Client: My target is a DUF507 family protein from a Candidatus Lokiarchaeota archaeon. The site takes in its C-terminal tail, nearby helices and an acidic loop, and the binder is an antibody Fv.

Target: MVNFENIRSELEGNNEWKRSLAISKVDKAINEDKKIEEEIFDLFPDLLFDLSDGVDEFNVKGVIIKYLNNQDDENIKREVYEKLETRMEAWKEKEQKENIERKRKLIRDIKRLTSPL

Starting design: VH: DVQLQESGPSLVKPSQTLSLTCSVTGDKITKFHWSWIRKFPGNRLEYMGFVRNDGRTYYNPSLKSRISITRDTSKNQYYLDLNSVTTEDTATYYCANVRGRYWGQGTLVTVSA VL: DIVLTQSPATLSVTPGNSVSLSCRASQSVEQRLHWYQQKSHESPRLLIKYATNRASGIPSRFSGSGSGTDFTLSINSVETEDFGMYFCQQTMTHHRTFGGGTKLEIK

Predicted complex (target, then binder):
């Protein structure tokens, strides 16, 4: 298991440098086949809409894809898709067209690279 | 610890229905999408179809209305029925989850008069 | 149907050498292309999912690349346990199809 307390604090905090590092730590842990706690993962769909940096968005997308592809329970995948769509609808109300399309592409990539159907 | 095992006849006569069972242990079948795949002599693999975790099905068009994939969640089993078989349906039949992580051992079914 | 053409049909290799196996799709499957290994008398074993993502427990000597229509499975430093059949599979459509396979055999 990844060290839950430090990573959670860094992901939830306001320090962009520490948050980017925490994202990378989770990505590395998944690549090493380490088990990521559901509570840590549950922050990642929200992070996709809390970030403005394209590199961080790409890394969060990567973590979501890798996590979902390692889950046996297909119901978890459906729940994440529903959360992403709900957040997208709320987030887009104040956004420019180009930003909306970029974020939709991120969500589309997640679905196409994690759905077995 | 998910494990799959195919069961059913090894010999079926032409025009009959081939019926196979996949028994799943280690987890509930409602968490997965399930498929049937067959391997013909000569190492050709054919994807036959799948049943989703919500019960909806999709079938290979070449099998048209001959195929049915069903499940019984209380027995933690899912099934293949292939109607009107011919000798061309002779193959090793596999059950697997749709992601391809879990496979049964395969069962050879010969269609012969 | 989306046709997957694998080449070569047979590939002879001395253990320790590296090989690449090709899978070409008749139309774009984006990254929805997966690789399986099947040894004699065994069930298929998932190696690579979504073109590049190694499945759990698969040794790092296996890697996948490509997108769209042209895909490669690479095996660095082939070991004796790697001999057998290799199949690609597309999942772009519900009508999933497999390639015809590449037989990897000892030279």
């Amino acid at each position: 298991m990844v060290n839950f307390e430090n990573i959670r604090s860094e992901l939830e905090g306001n320090n962009e440098w520490k948050r980017s590092l925490a994202i990378s730590k989770v990505d590395k842990a998944i690549n090493e086949d380490k088990k990521i706690e559901e509570e840590i993962f549950d922050l990642f769909p929200d992070l996709l809409f809390d970030l403005s940096d394209g590199v961080d968005e790409f890394n969060v997308k990567g973590v979501i894809i890798k996590y979902l592809n390692n889950q046996d329970d297909e119901n978890i995948k459906r729940e994440v898709y529903e959360k992403l769509e709900t957040r997208m609808e709320a987030w887009k109300e104040k956004e420019q067209k180009e930003n909306i399309e970029r974020k939709r592409k991120l969500i589309r990539d997640i679905k196409r690279l994690t759905s077995p159907l | 610890d998910v494990q799959l095992q195919e069961s059913g006849p090894s010999l079926v006569k032409p025009s009959q229905t081939l019926s196979l069972t996949c028994s799943v242990t280690g987890d509930k079948i409602t968490k997965f999408h399930w498929s049937w795949i067959r391997k013909f002599p000569g190492n050709r693999l054919e994807y036959m179809g799948f049943v989703r975790n919500d019960g909806r099905t999709y079938y290979n068009p070449s099998l048209k209305s001959r195929i049915s994939i069903t499940r019984d969640t209380s027995k933690n089993q899912y099934y293949l029925d292939l109607n009107s078989v011919t000798t061309e349906d002779t193959a090793t039949y596999y059950c697997a989850n749709v992601r391809g992580r879990y496979w049964g051992q395969g069962t050879l079914v010969t269609v012969s008069a | 149907d989306i046709v997957l053409t694998q080449s070569p049909a047979t590939l002879s290799v001395t253990p320790g050498n590296s090989v690449s196996l090709s899978c070409r799709a008749s139309q774009s499957v984006e990254q929805r292309l997966h690789w399986y290994q099947q040894k004699s008398h065994e069930s298929p074993r998932l190696l690579i999912k979504y073109a590049t993502n190694r499945a759990s427990g698969i040794p790092s000597r296996f890697s996948g690349s490509g997108s769209g229509t042209d895909f490669t499975l690479s095996i660095n430093s082939v070991e004796t346990e790697d001999f057998g059949m290799y199949f690609c599979q597309q999942t772009m459509t519900h009508h999933r199809t497999f390639g015809g396979g590449t037989k990897l055999e000892i030279k």

Consultant: All binding effects here, like the structures, are computed predictions, not laboratory measurements. Numbering runs sequentially along each chain. Binder residues are marked heavy or light, and the rest are the target's. Each round is compared with the baseline, the best design so far.

Client: Round one is light T91D. The threonine has no steady target contact.

Consultant: That is expected to hurt. The aspartate only grazes Pro116, and although light His94 gains contact with Leu117, light Tyr50 loses its hydrogen bond to the Ser115 backbone. A charge without a partner is probably costly here.

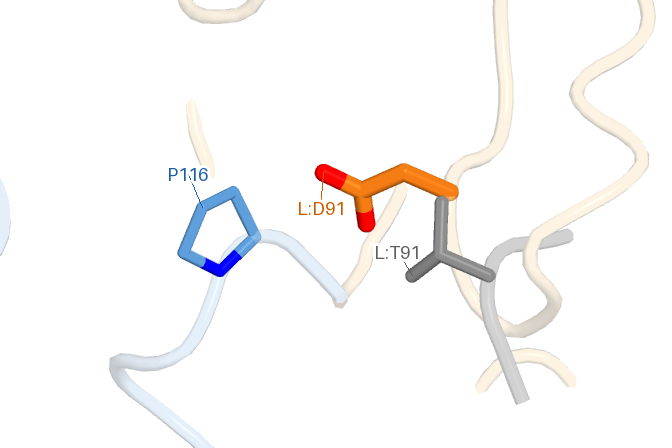
Light T91D near Pro116, with the old side chain gray, the new one orange and target residues blue. Each close-up shows one of several predicted models, with close polar atoms joined by dashes; a bond that most other predictions lack is treated as absent in the text.

Client: What about heavy F50I? The phenylalanine rests against Leu117, the target's last residue.

Consultant: A predicted loss. Isoleucine makes no lasting contact, and light Tyr50 lets go of Leu113 and Ser115 while gaining a hydrogen bond to Asn69. The shorter, branched side chain seems unable to replace the ring.

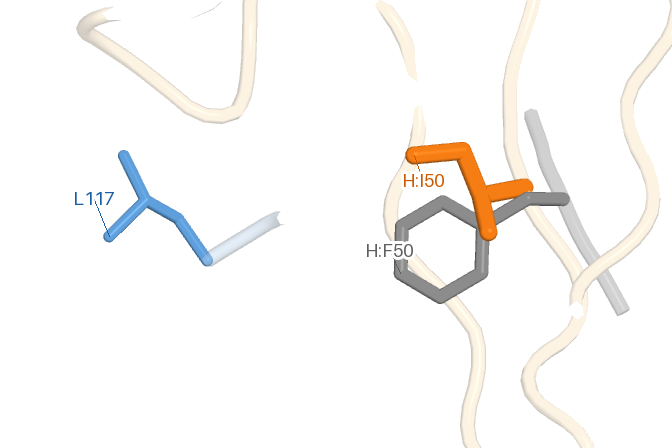
Heavy F50I beside target Leu117.

Client: And heavy F50G, at that same Leu117 contact?

Consultant: It is also predicted to be deleterious. Glycine touches nothing, and heavy Arg52 loses Leu117, which meets heavy Val98 and light Thr91 instead. The ring likely helps seat the tail.

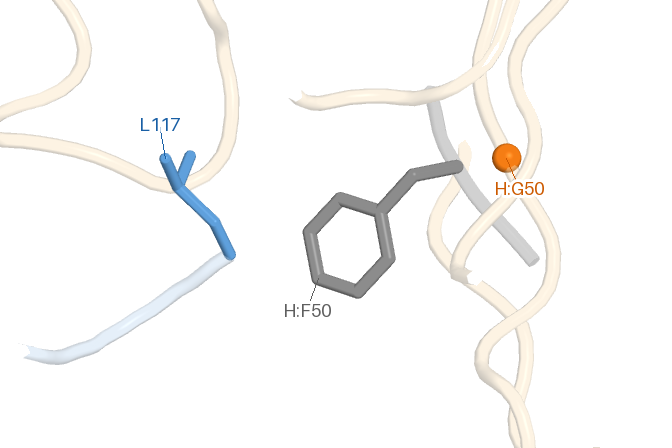
Heavy F50G beside target Leu117.

Client: Heavy F32M replaces a phenylalanine lying against Asp72.

Consultant: This is expected to help, and it joins the baseline. Methionine lies against Asp72 too, so the contacts don't explain the gain, though a flexible chain may fit the loop more easily.

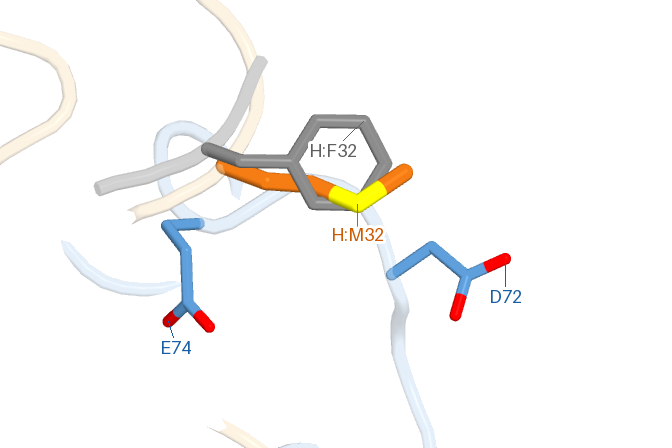
Heavy F32M with target Asp72 and Glu74.

Client: How does light A55R fare? The alanine has no regular partner on the target.

Consultant: It is predicted to be neutral, so alanine stays. Arginine finds no partner either, and extra packing elsewhere in the light chain brings no evident benefit.

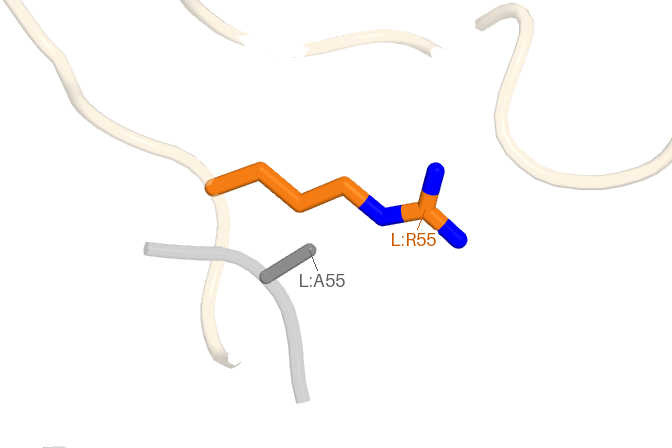
Light A55R, with no target residue close enough to draw.

Client: Light M92E changes another residue with no steady contact.

Consultant: A predicted gain, and it is carried forward. Glutamate forms a salt bridge with Arg112. Light Arg32 now sits close to that target arginine, so the acid may also ease repulsion between them.

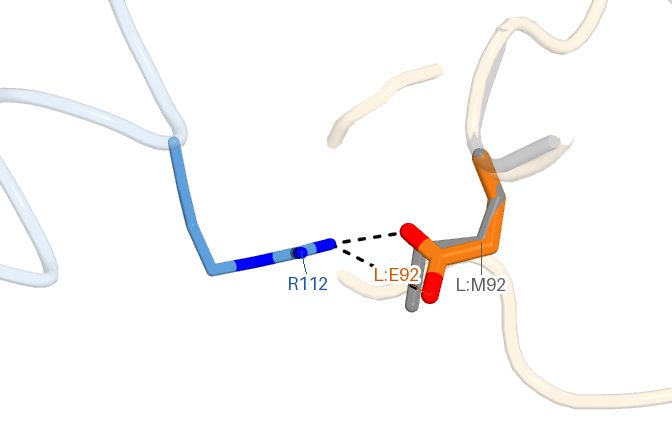
Light M92E with target Arg112, the old binder laid onto the new pose.

Client: Next come heavy F50I, N53D and R101Y with light R32L. Heavy Phe50 contacts Leu117, heavy Asn53 brushes Glu74 and Asn75, and heavy Arg101 pairs with Asp72. Light Arg32 hydrogen-bonds to the backbone of Arg112, Ser115 and Leu117.

Consultant: A large predicted loss. The complex cannot be placed reliably, so its new contacts are unknown. Removing both a salt bridge and a grip on the tail could be responsible, but only heavy F50I has appeared alone, as a predicted loss.

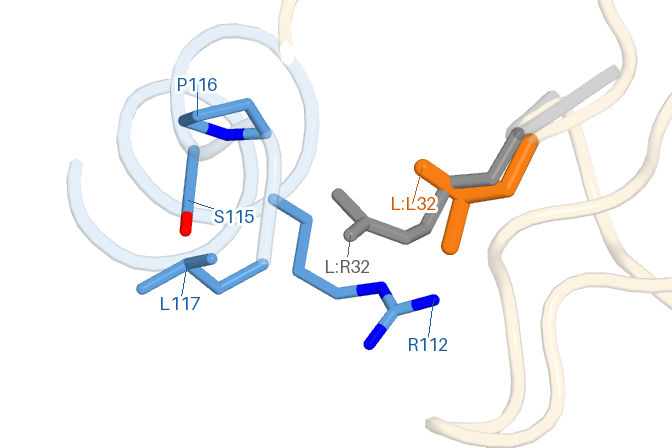
Light R32L with target Arg112, Ser115, Pro116 and Leu117, the variant laid onto the earlier design's pose.

Client: What does light T91D do on this baseline, where the threonine just reaches Leu117?

Consultant: It is expected to hurt badly. Aspartate also just reaches Leu117. Despite new contacts elsewhere, light Arg32 and light Tyr50 lose their bonds to the backbone of Leu117 and Ser115, respectively. An acid may be unwelcome so near the target's terminal carboxylate.

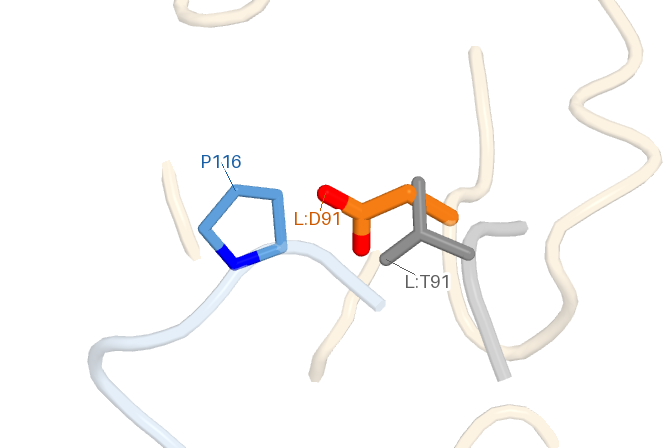
Light T91D near target Pro116.

Client: Consider heavy R101K with light Y50F, N53Y and S56F. Heavy Arg101 pairs with Asp72. Light Tyr50 lies on Asn69 and Leu113 and bonds to the Ser115 backbone, light Asn53 grazes Asn69, and light Ser56 has no steady contact.

Consultant: The set is predicted to be beneficial, and all four enter the baseline. Heavy Lys101 keeps the salt bridge. Light Phe50 gives up the hydrogen bond but adds Thr114 to its packing, light Tyr53 covers Ile65 and Lys66, and light Phe56 reaches Asp33. Broader packing is a plausible reason, though no single change can take the credit.

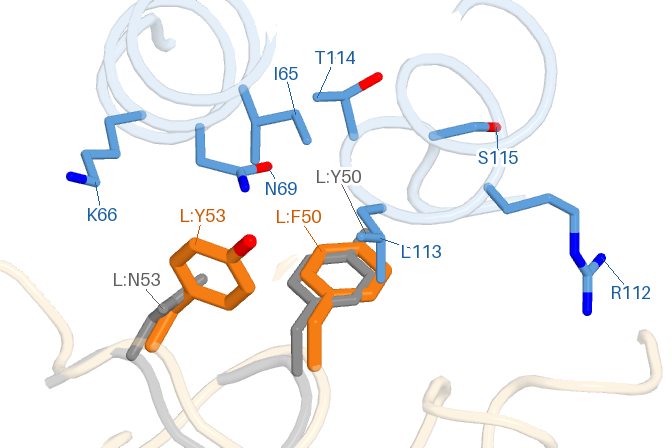
Light Y50F and N53Y with target residues including Ile65, Lys66, Asn69, Leu113, Thr114 and Ser115.

Client: Now heavy V98A with light F50Y, H94N and R96V. Heavy Val98 rests on Pro116, whose backbone bonds to light Arg96. Light Phe50 contacts Asn69, Leu113 and Thr114, and light His94 brushes Leu117.

Consultant: Together they are expected to hurt. Light Tyr50 regains the Ser115 bond, and light Asn94 still brushes Leu117. Heavy Ala98 and light Val96 now meet Leu117, while heavy His33, heavy Arg52 and light Arg32 lose their contacts with it. The restored bond apparently cannot offset the rearrangement around the tail.

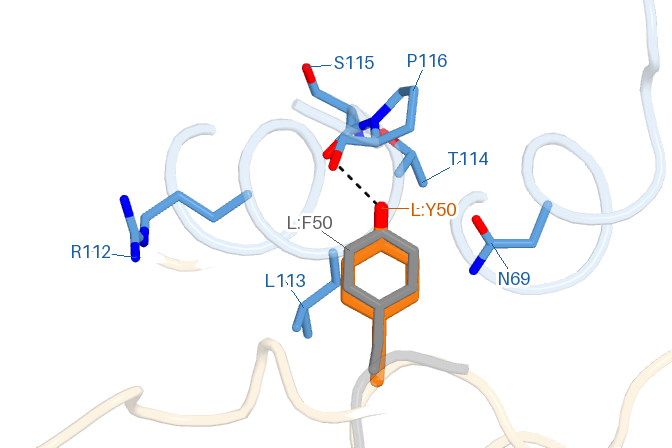
Light F50Y with target Asn69 and Arg112 through Pro116.

Client: What of heavy M32N, H33F and F50M with light Q31F? In order, the old residues touch Asp72, both Glu74 and Leu117, Leu117 again, and Leu113.

Consultant: That is predicted to be strongly deleterious. No dependable arrangement emerges to read contacts from. Several packing positions change at once, so the cause cannot be assigned.

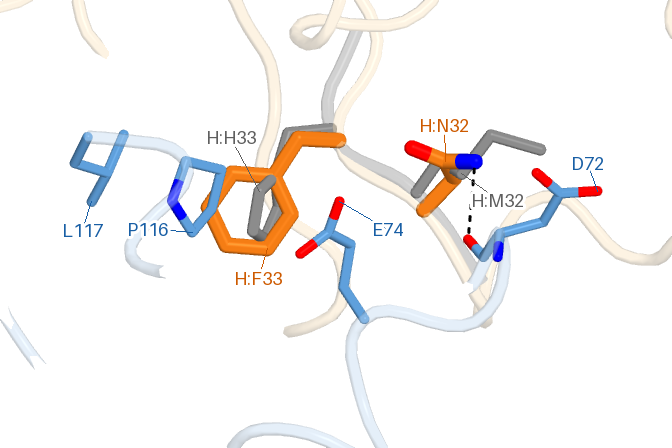
Heavy H33F and M32N with target Asp72, Glu74, Pro116 and Leu117.

Client: Another round combines heavy R52Y with light Y53W, T91A and E92D. Heavy Arg52 lies against Leu117, light Tyr53 covers Ile65 and Lys66, light Thr91 skims Pro116 and Leu117, and light Glu92 pairs with Arg112.

Consultant: The predicted loss is large. Light Trp53 keeps its neighbours and adds Asn69, and light Ala91 still skims the tail. But heavy Tyr52 loses contact, light Asp92 makes no salt bridge, and light Glu30 loses one with Arg108. Aspartate may be too short to reach Arg112, though its share is not isolated.

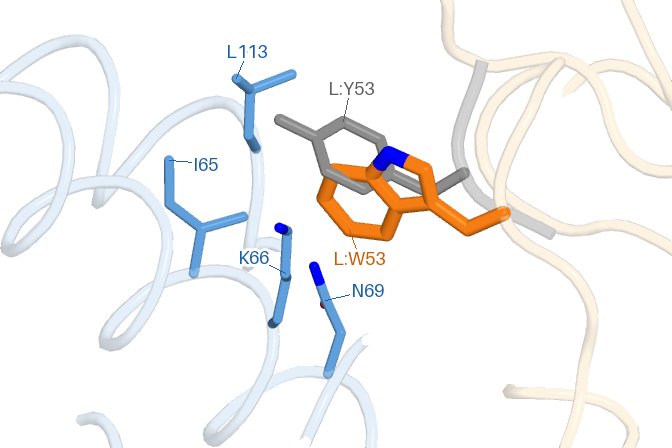
Light Y53W with target Ile65, Lys66, Asn69 and Leu113.

Client: Light F56L replaces the ring that meets Asp33.

Consultant: It is expected to make little difference, and phenylalanine stays. Leucine contacts both Asp33 and Asn70, suggesting that this position doesn't require a ring.

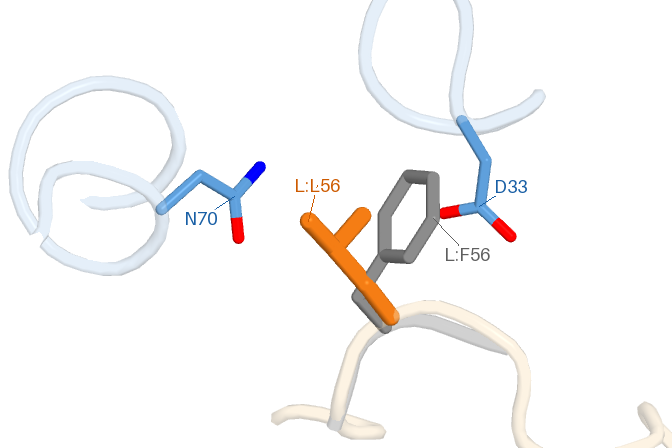
Light F56L with target Asp33 and Asn70.

Client: How about heavy M32Y, V98G and K101R with light F50Y? The heavy residues contact Asp72, Pro116 and Asp72, respectively, and light Phe50 lies on Asn69, Leu113 and Thr114.

Consultant: This is expected to hurt greatly, and the complex is too uncertain to describe. Heavy Arg101 and light Tyr50 both appear in earlier baselines, so suspicion falls on the bulky heavy Tyr32 or the flexible heavy Gly98, without proof for either.

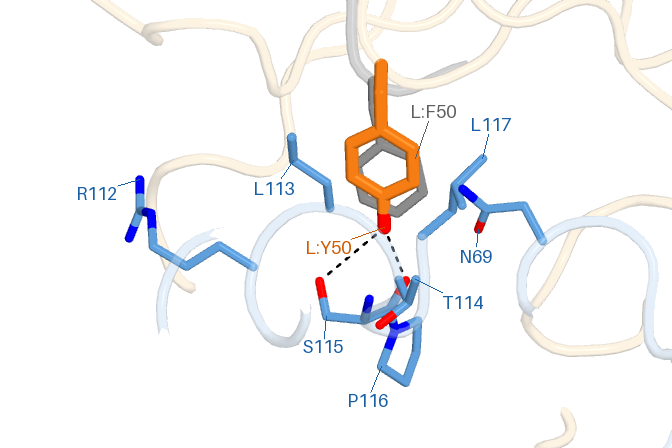
Light F50Y with target Asn69 and Arg112 through Leu117.

Client: Light Y53I changes the tyrosine over Ile65 and Lys66.

Consultant: A large predicted loss. Isoleucine only grazes Lys66, and light Arg32 stops packing against Arg112. Being hydrophobic seems insufficient here: tyrosine and tryptophan both span this helix patch, whereas the shorter isoleucine and asparagine do not.

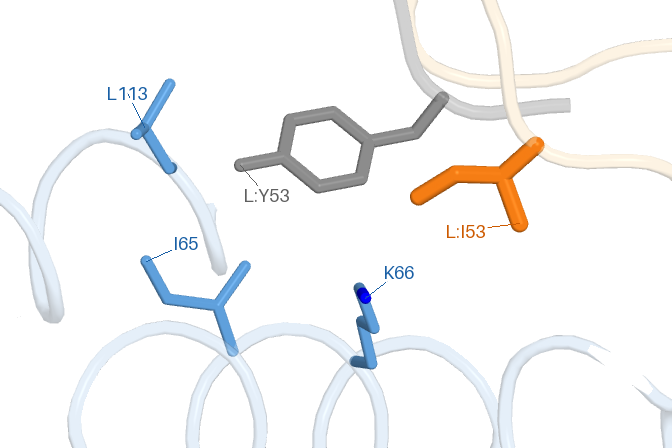
Light Y53I with target Ile65, Lys66 and Leu113.

Client: And heavy R99D? The arginine forms a salt bridge with Glu74, bonds to the Thr114 backbone, and lies against Pro116 and the positively charged Lys77.

Consultant: It is predicted to be beneficial and joins the baseline. Aspartate keeps the Pro116 contact, gives up the salt bridge and hydrogen bond, and sits near the like-charged Glu74. Relief from repulsion with Lys77 may contribute, but the contacts alone don't explain the gain.

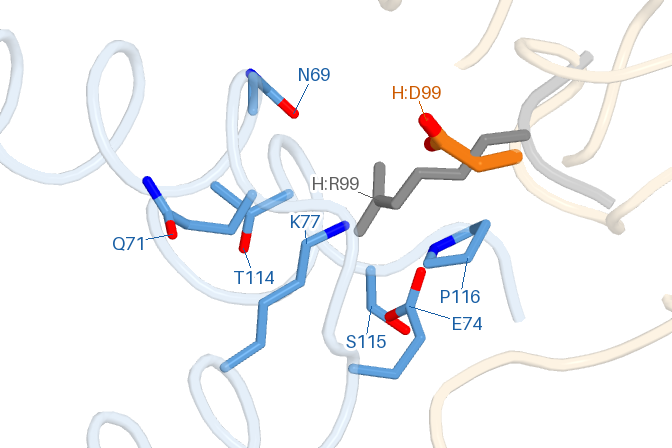
Heavy R99D with target residues including Glu74, Lys77, Thr114 and Pro116.

Client: Which design comes out best overall?

Consultant: That last one, with a confidently modelled interface and a large predicted gain over the start. It carries heavy F32M, R99D and R101K, and light Y50F, N53Y, S56F and M92E.

Final design: VH: DVQLQESGPSLVKPSQTLSLTCSVTGDKITKMHWSWIRKFPGNRLEYMGFVRNDGRTYYNPSLKSRISITRDTSKNQYYLDLNSVTTEDTATYYCANVDGKYWGQGTLVTVSA VL: DIVLTQSPATLSVTPGNSVSLSCRASQSVEQRLHWYQQKSHESPRLLIKFATYRAFGIPSRFSGSGSGTDFTLSINSVETEDFGMYFCQQTETHHRTFGGGTKLEIK

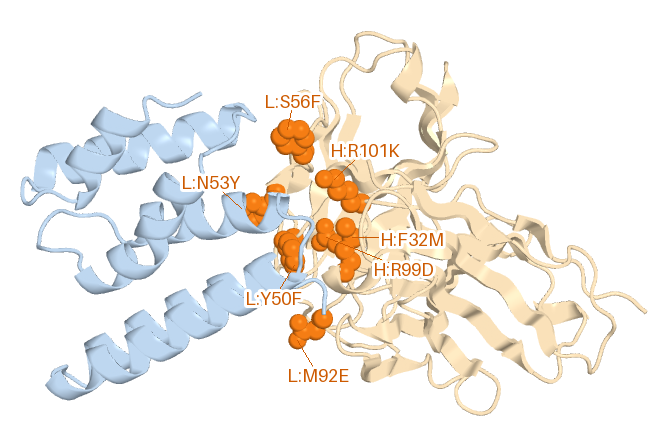
The final complex, target pale blue and binder pale orange, with side chains that differ from the start as orange spheres.

Client: So what does this target want from a binder?

Consultant: The predictions favor a snugly held tail. Heavy His33, Phe50 and Arg52 surround Leu117, heavy Val98 and Asp99 rest on Pro116, and light Arg32 and Arg96 hydrogen-bond to the tail's backbone. Among these, single changes support the ring of heavy Phe50 and aspartate over arginine at heavy position 99.

Around the tail, they favor light Glu92 opposite Arg112, and a large ring, light Tyr53, over Ile65 and Lys66. Light Phe50 packs between helix and tail, while light position 56 accepts phenylalanine or leucine. At Asp72, methionine is preferred to phenylalanine at heavy position 32, and every baseline keeps a positive partner at heavy position 101.

They disfavor aspartate at light position 91, isoleucine or glycine at heavy position 50, and isoleucine at light position 53. Replacing several tail-holding residues together is also expected to hurt.